# Shaping a nanobody against a bacterial DNA ligase

The target is an ATP-dependent DNA ligase from Kibdelosporangium phytohabitans, or possibly one domain of it.

Target sequence: MVHSGSVDRPAFVLHDHRKPRPHFDLRLEEDGVLRSWAVPRGMPEQGENRLAVPVPDHDLDHLTYEDADKSIADIGWWEEHDRTERRMLFTLHGRQGAVRYALIHTGPDWLLRRTRQQP

Starting nanobody (VHH): QVQLVETGGGLVQAGGSLRLSCAASGRTSDILTMAWFRQAPGTEREFVALIILDIKTFYADSVKGRFVISRDNDKNMAYLQMNSLKSEDTAIYYCGALKPGRYSLVPTPSEVHYWGQGTQVTVSS

The predicted pose of the binder on its target:
Amino acid sequence: MVHSGSVDRPAFVLHDHRKPRPHFDLRLEEDGVLRSWAVPRGMPEQGENRLAVPVPDHDLDHLTYEDADKSIADIGWWEEHDRTERRMLFTLHGRQGAVRYALIHTGPDWLLRRTRQQP
Amino acid sequence: QVQLVETGGGLVQAGGSLRLSCAASGRTSDILTMAWFRQAPGTEREFVALIILDIKTFYADSVKGRFVISRDNDKNMAYLQMNSLKSEDTAIYYCGALKPGRYSLVPTPSEVHYWGQGTQVTVSS
Repeated sequence: MVHSGSVDRPAFVLHDHRKPRPHFDLRLEEDGVLRSWAVPRGMPEQGENRLAVPVPDHDLDHLTYEDADKSIADIGWWEEHDRTERRMLFTLHGRQGAVRYALIHTGPDWLLRRTRQQP
Repeated sequence: QVQLVETGGGLVQAGGSLRLSCAASGRTSDILTMAWFRQAPGTEREFVALIILDIKTFYADSVKGRFVISRDNDKNMAYLQMNSLKSEDTAIYYCGALKPGRYSLVPTPSEVHYWGQGTQVTVSS
């Protein structure tokens, strides 16, 4: 039979959230919680920068949470490649494959960029 | 419209191992979380383990370190590897697919949308 293929990996979820106004929430599991950013215009396309607004952490049970105003747009696991005080480079492994991003801390808010160099 | 079928149950000596399989068929593409529950005579179904996709696992304290849940989403299969079995592990084991939306990481039976028929595991002393 198939040997265990599951590896406990840090998870991510992208929520499509309709209140108070339509936006997306990117949530990355780290240190037992979901570190979260609102991404009002949705995930960036190649080369784009999108505003990312840090919001409070969520407990891990939020990973699969849905209701009438919040649905899962994408879910999977993520991996960090590099991190400095101002920047984290990472890959999301979602339903349609792997996409590499950067979160860049530019002041009170962040930028989320889909990098041109992809895995 | 999802059907779940468990296989792999049986009689095993204490300290031994068994591997349970759960085959899912039907509209399986939206199943995020699969779980195993078990029920001993005179008790309610109790949570054993769950797996989200094939990446995040959670276990009841009573089985942690001894049981391993896994999943092959391409084959629509979930597995429970049971090691170091004890007589208190004797139960009917049920595979479940959790409802979309709201559930805890220690789900209750009411949070299960689809159940399998169950497979008996008997651990002899």

The site includes a polar stretch of the target from S6 to R9, a helix and loop from L60 to E66, and a strand surface bearing A11, E29, I75 and W77. The nanobody meets it mainly through its CDR2 and CDR3 loops.

All structures and changes in binding described here come from computation, not measurement. Numbering is sequential along each chain rather than by an antibody scheme, and residues belong to the binder unless assigned to the target. Each trial mutates the best design so far, called the template.

## CDR3 and the target helix

Trial 1 makes L105W/T108P, and the predicted verdict on binding is an improvement. W105 rests against target L60 and D61, as leucine did, while position 108 has no lasting contact before or after. The pose shifts, bringing L32 onto target I75 and P100 onto target E66 and I72. These additions may explain the gain, but this trial cannot separate the two mutations. The variant becomes the template.

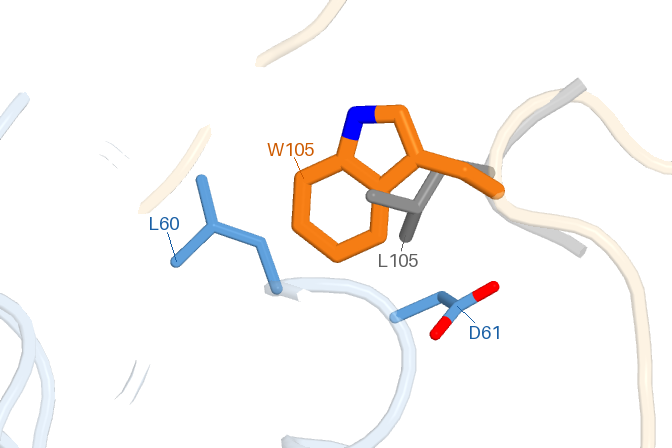
L105W beside target L60 and D61, with the old side chain gray, the new one orange and target residues blue. Each close-up shows one of several predicted models, with close polar atoms joined by dashes; some don't hold up in repeat predictions, and the text doesn't count them.

In trial 2, the binder bearing L53V/P100S is predicted to engage the target less tightly than the template does. V53 still reaches target I75. S100 hydrogen-bonds to target E66 but leaves target I72, and G101 loses its backbone bond to target E66. Proline's rigid, nonpolar ring may support this loop better than serine does.

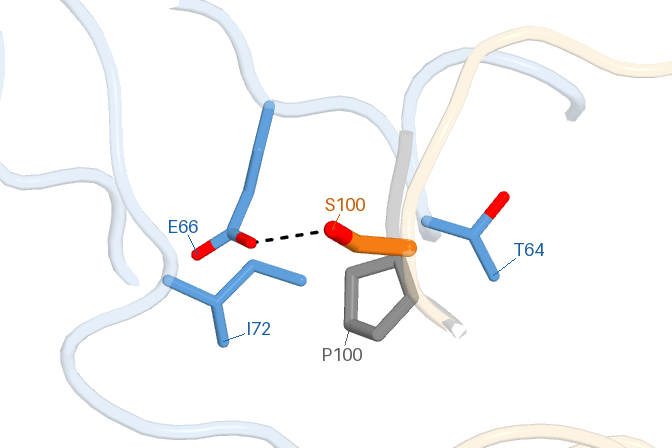
P100S with target T64, E66 and I72.

## CDR2 and CDR3 across the strands and loops

The L53V/I55L variant's computed engagement with the target fades in trial 3. Valine again keeps target I75. I55 lay against target A11, G76 and W77 and shared a backbone hydrogen bond with target R9. Leucine touches target R9, G76 and W77 but gives up the bond and the alanine contact, suggesting that shape matters here as well as hydrophobicity.

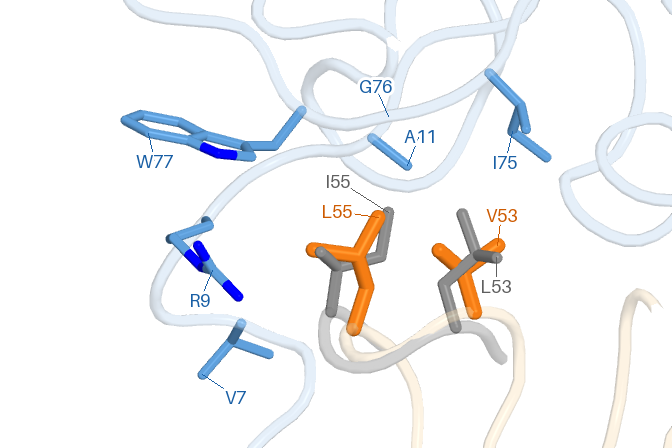
L53V/I55L with target R9, A11, I75, G76 and W77.

Next to the template, the D54V/K56Y/G101Q variant of trial 4 is predicted to bind far worse. It cannot be placed reliably, so only the old contacts offer clues. D54 merely grazed target V7, but K56 formed salt bridges with target D8 and E29, and G101 bonded to the backbone of target T64 and E66. Losing the charge or crowding the glycine site could each be costly.

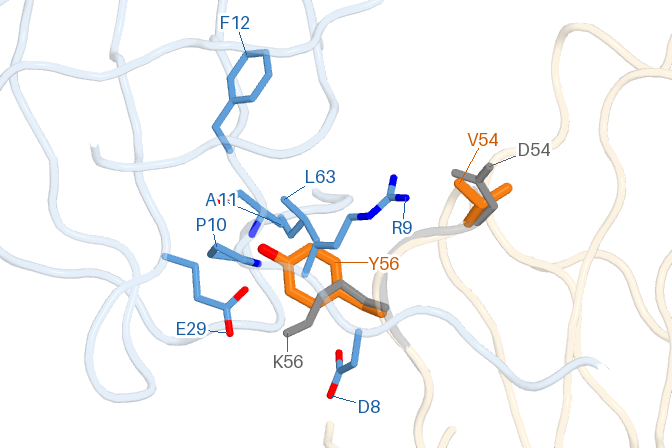
D54V/K56Y laid onto the template's pose, near target D8, R9, A11 and E29.

Think of R102Y, in trial 5, as a large downgrade to predicted binding. Arginine lay against target Y65 and hydrogen-bonded to it; tyrosine offers only a backbone bond to target T64. The pose shifts, P100 loses its packing, and G101 loses its bond to target T64. This single mutation suggests that R102 helps seat the neighboring stretch of CDR3.

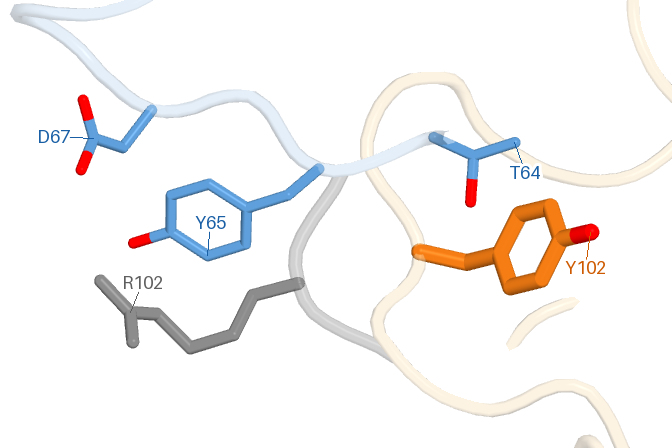
R102Y with target T64, Y65 and D67.

For I52Q/L53Y/T57H in trial 6, the computed verdict is much weaker binding. H57 gains hydrogen bonds to target D8, which threonine only brushed. However, Q52 loses target L63, Y53 moves from target I75 to G76, and I55 leaves target W77. CDR3 also loses hydrogen bonds, so the local gain appears outweighed by wider disruption.

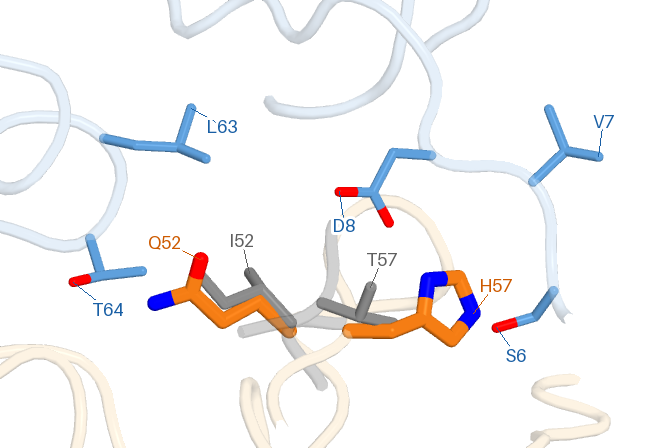
I52Q/T57H with target S6, V7, D8, L63 and T64.

In trial 7, the binder bearing L32V/R102G/W105R is expected to hold the target less tightly than the template does. R105 forms a salt bridge with target D61, but the shorter V32 in CDR1 scarcely reaches target T64 and I75, and G102 abandons target Y65. P100 again loses its packing. The new charge pair apparently cannot repay these losses.

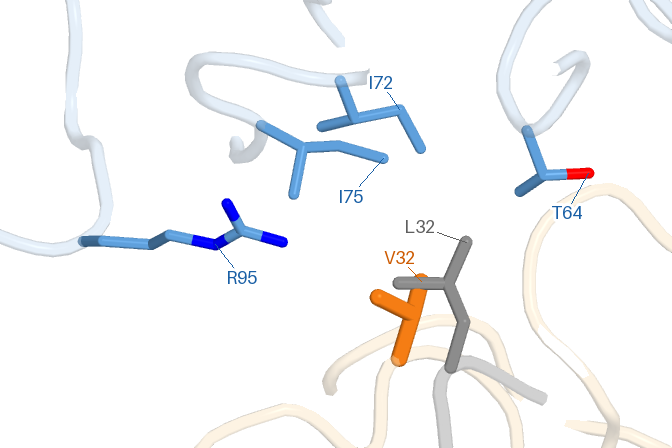
L32V with target T64, I72, I75 and R95.

The L53A/D54N/G101Y variant's predicted engagement falls sharply in trial 8. A53 no longer reaches target I75, and N54 makes no lasting contact. Y101 keeps the backbone bond to target T64 but not the one to target E66. Lost nonpolar contact and a less snug CDR3 backbone may both contribute.

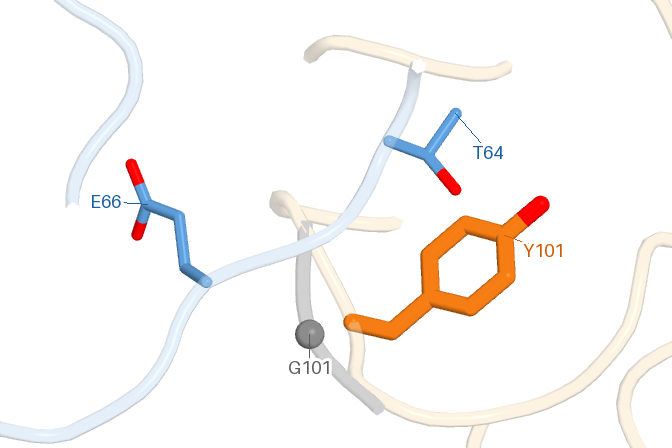
G101Y with target T64 and E66.

Next to the template, the L53F/D54S/R102S variant of trial 9 is modelled as binding far worse. F53 lies against target G76 and R95 instead of I75, S54 has no stable partner, and S102 loses target Y65. I55 also loses its backbone bond to target R9. As with tyrosine and glycine at 102, P100's packing disappears, supporting an anchoring role for arginine.

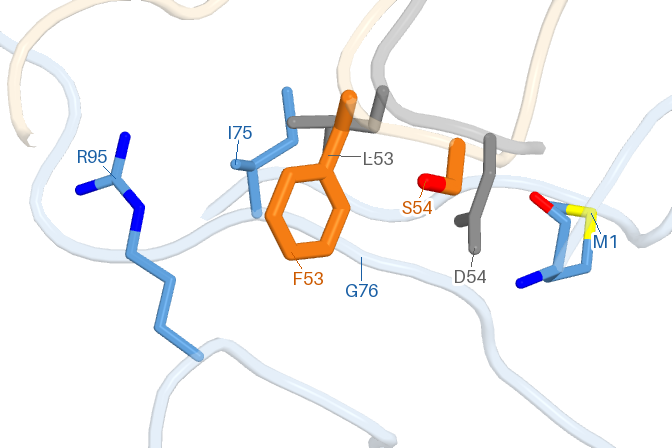
L53F/D54S with target M1, I75, G76 and R95.

Think of L32S/T57S/G101L, in trial 10, as a steep downgrade to computed binding. No dependable pose emerges, so new contacts cannot explain it. Every variant replacing G101 fares much worse, which suggests little room for a side chain there, although each carries other mutations too.

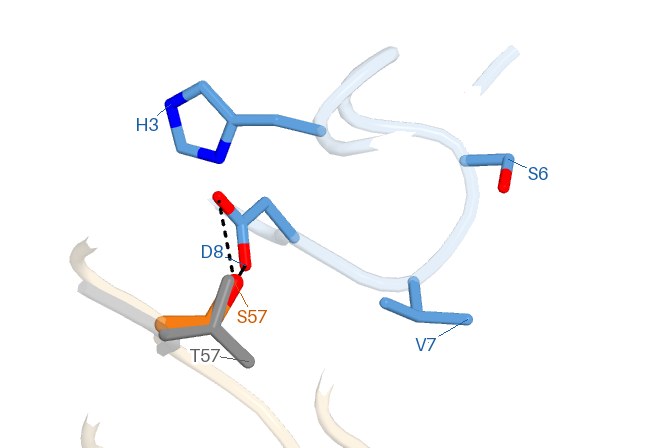
T57S with target H3, S6, V7 and D8.

For I55W/K56I in trial 11, the predicted verdict is greatly worsened binding. The pose is again uncertain. Tryptophan may be too bulky for the patch formed by target A11, G76 and W77, and isoleucine cannot replace lysine's salt bridges. The template remains L105W/T108P.

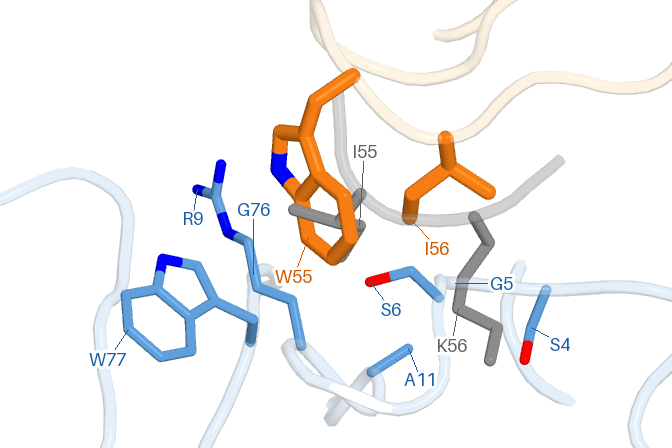
I55W/K56I with target S6, R9, A11, G76 and W77.

## The far side of CDR3

In trial 12, the binder bearing W105L is predicted to engage the target more tightly than the template does. The restored leucine covers target L60 and D61 as tryptophan did, and F58 now also meets target L60, perhaps because the smaller residue leaves room. This new template differs from the start only by T108P, so the gain over the start belongs to that proline. Lacking a stable target contact, it may act by stiffening the loop.

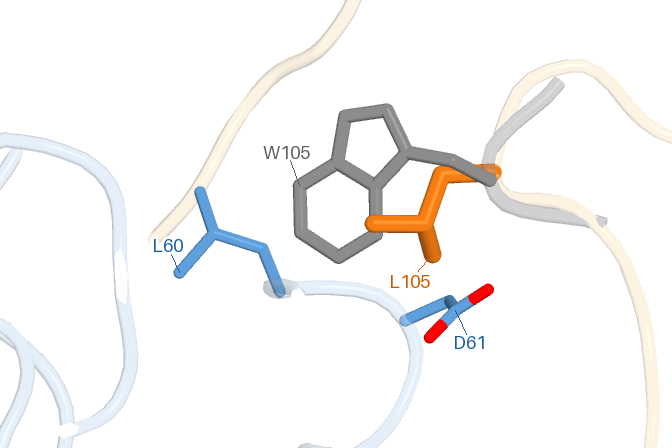
W105L with target L60 and D61.

The S110D variant's computed engagement remains about steady in trial 13. Neither serine nor aspartate holds a contact with the target, and the loss of F58's contact with target L60 has little apparent cost. The mutation is not kept.

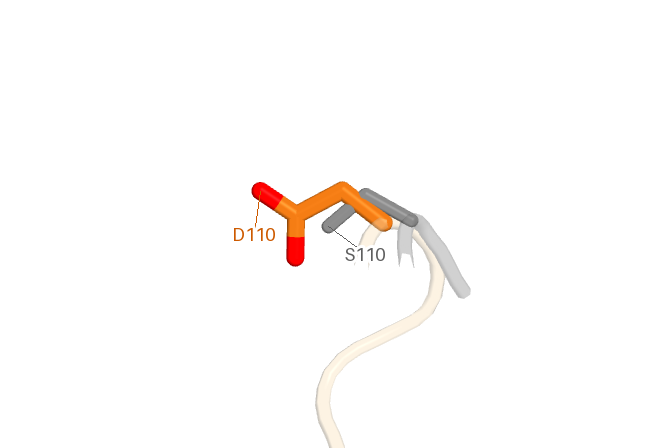
S110D, with no target residue close enough to draw.

## CDR2 and the target's N-terminal stretch

Next to the template, the T33S/I51K/T57S variant of trial 14 is predicted to bind better. Position 33 only skims target T64 either way. Where I51 had no lasting contact, K51 hydrogen-bonds to the backbone of target S6 and forms a salt bridge with target D8, which K56 relinquishes. S57 adds hydrogen bonds to the same aspartate. This polar network plausibly explains the gain, though no mutation is tested alone. All three enter the template.

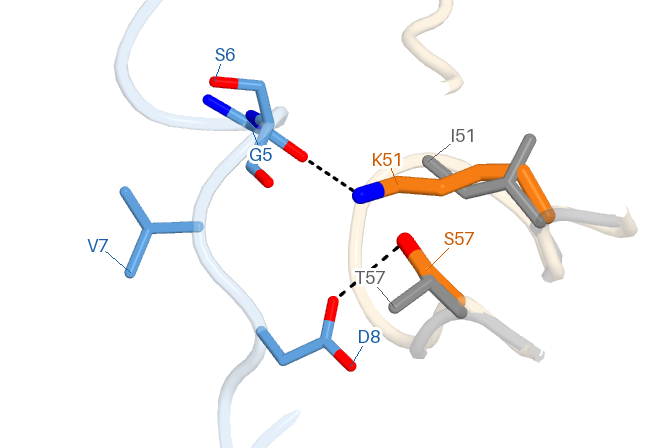
I51K/T57S with target G5, S6, V7 and D8.

Think of K56H, in trial 15, as a major downgrade to expected binding. Lysine touched target A11 and formed a salt bridge with target E29. Histidine, shorter and mostly uncharged, still touches and hydrogen-bonds to the glutamate but loses the bridge and the alanine contact. K51 also loses its bond to target S6. Both reach and charge appear to matter at 56.

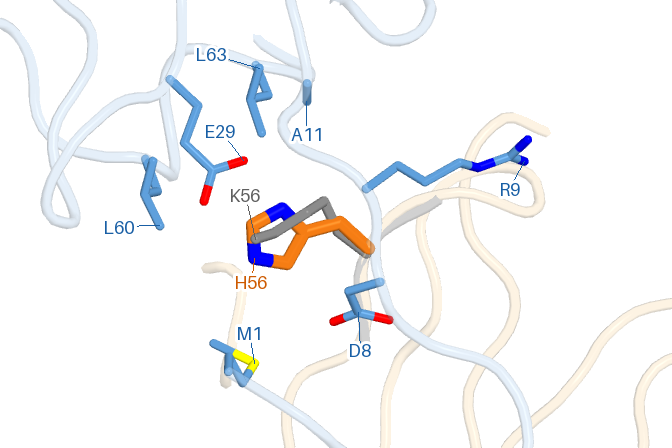
K56H with target D8, R9, A11 and E29.

For D30S/K51I/S110D in trial 16, the computed verdict is weaker binding. Positions 30 and 110 have no stable contacts, whereas I51 forfeits the bonds to target S6 and D8. The pose shifts, and P100 and G101 lose contacts. Removing the lysine is the likeliest cause, though it is not isolated.

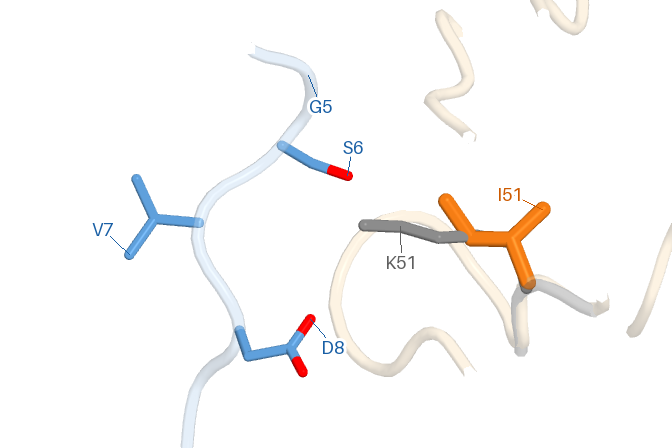
K51I with target G5, S6, V7 and D8.

## CDR3 beside the acidic surface

In trial 17, the binder bearing P100I/Y103E is predicted to engage the target far less tightly than the template does. I100 loses proline's close fit against target E66 and I72. E103 leaves target T64 and sits near target D61, where like charges may repel. Several CDR2 contacts also disappear, and the template stands.

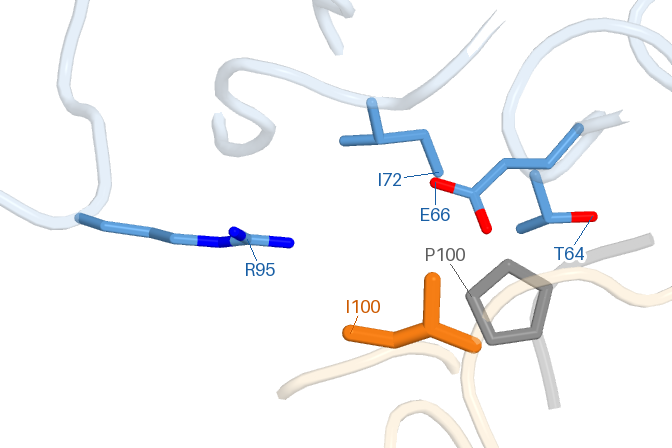
P100I with target T64, E66, I72 and R95.

## The whole interface

The best design is that of trial 14, carrying T33S/I51K/T57S/T108P. It is predicted to bind far better than the start, and its interface is modelled with confidence.

Final sequence: QVQLVETGGGLVQAGGSLRLSCAASGRTSDILSMAWFRQAPGTEREFVALKILDIKSFYADSVKGRFVISRDNDKNMAYLQMNSLKSEDTAIYYCGALKPGRYSLVPPPSEVHYWGQGTQVTVSS

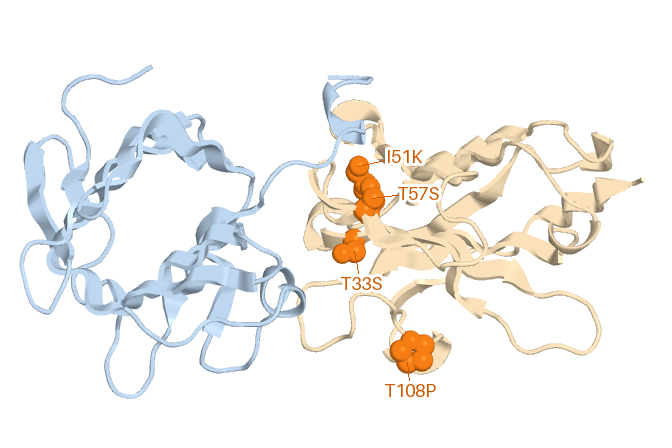
The final complex, with the target pale blue, the binder pale orange and the T33S/I51K/T57S/T108P side chains as orange spheres.

In CDR2, the predictions favor long, positive side chains facing the acids: K51 for target D8, supported by a small polar S57, and K56 for target E29. They also favor aliphatic residues of particular shapes: I52 against target L63 and T64, L53 (with CDR1's L32) against target I75, and I55 against target A11, G76 and W77.

In CDR3, they favor P100 on target E66 and I72, G101 for backbone pairing, R102 on target Y65, Y103 on target T64, leucine over tryptophan at 105, and proline at 108. The clearest changes to avoid are histidine at 56 and tyrosine at 102. Combined mutations also argue against a side chain at 101, smaller or aromatic residues at 53, and an acid at 103.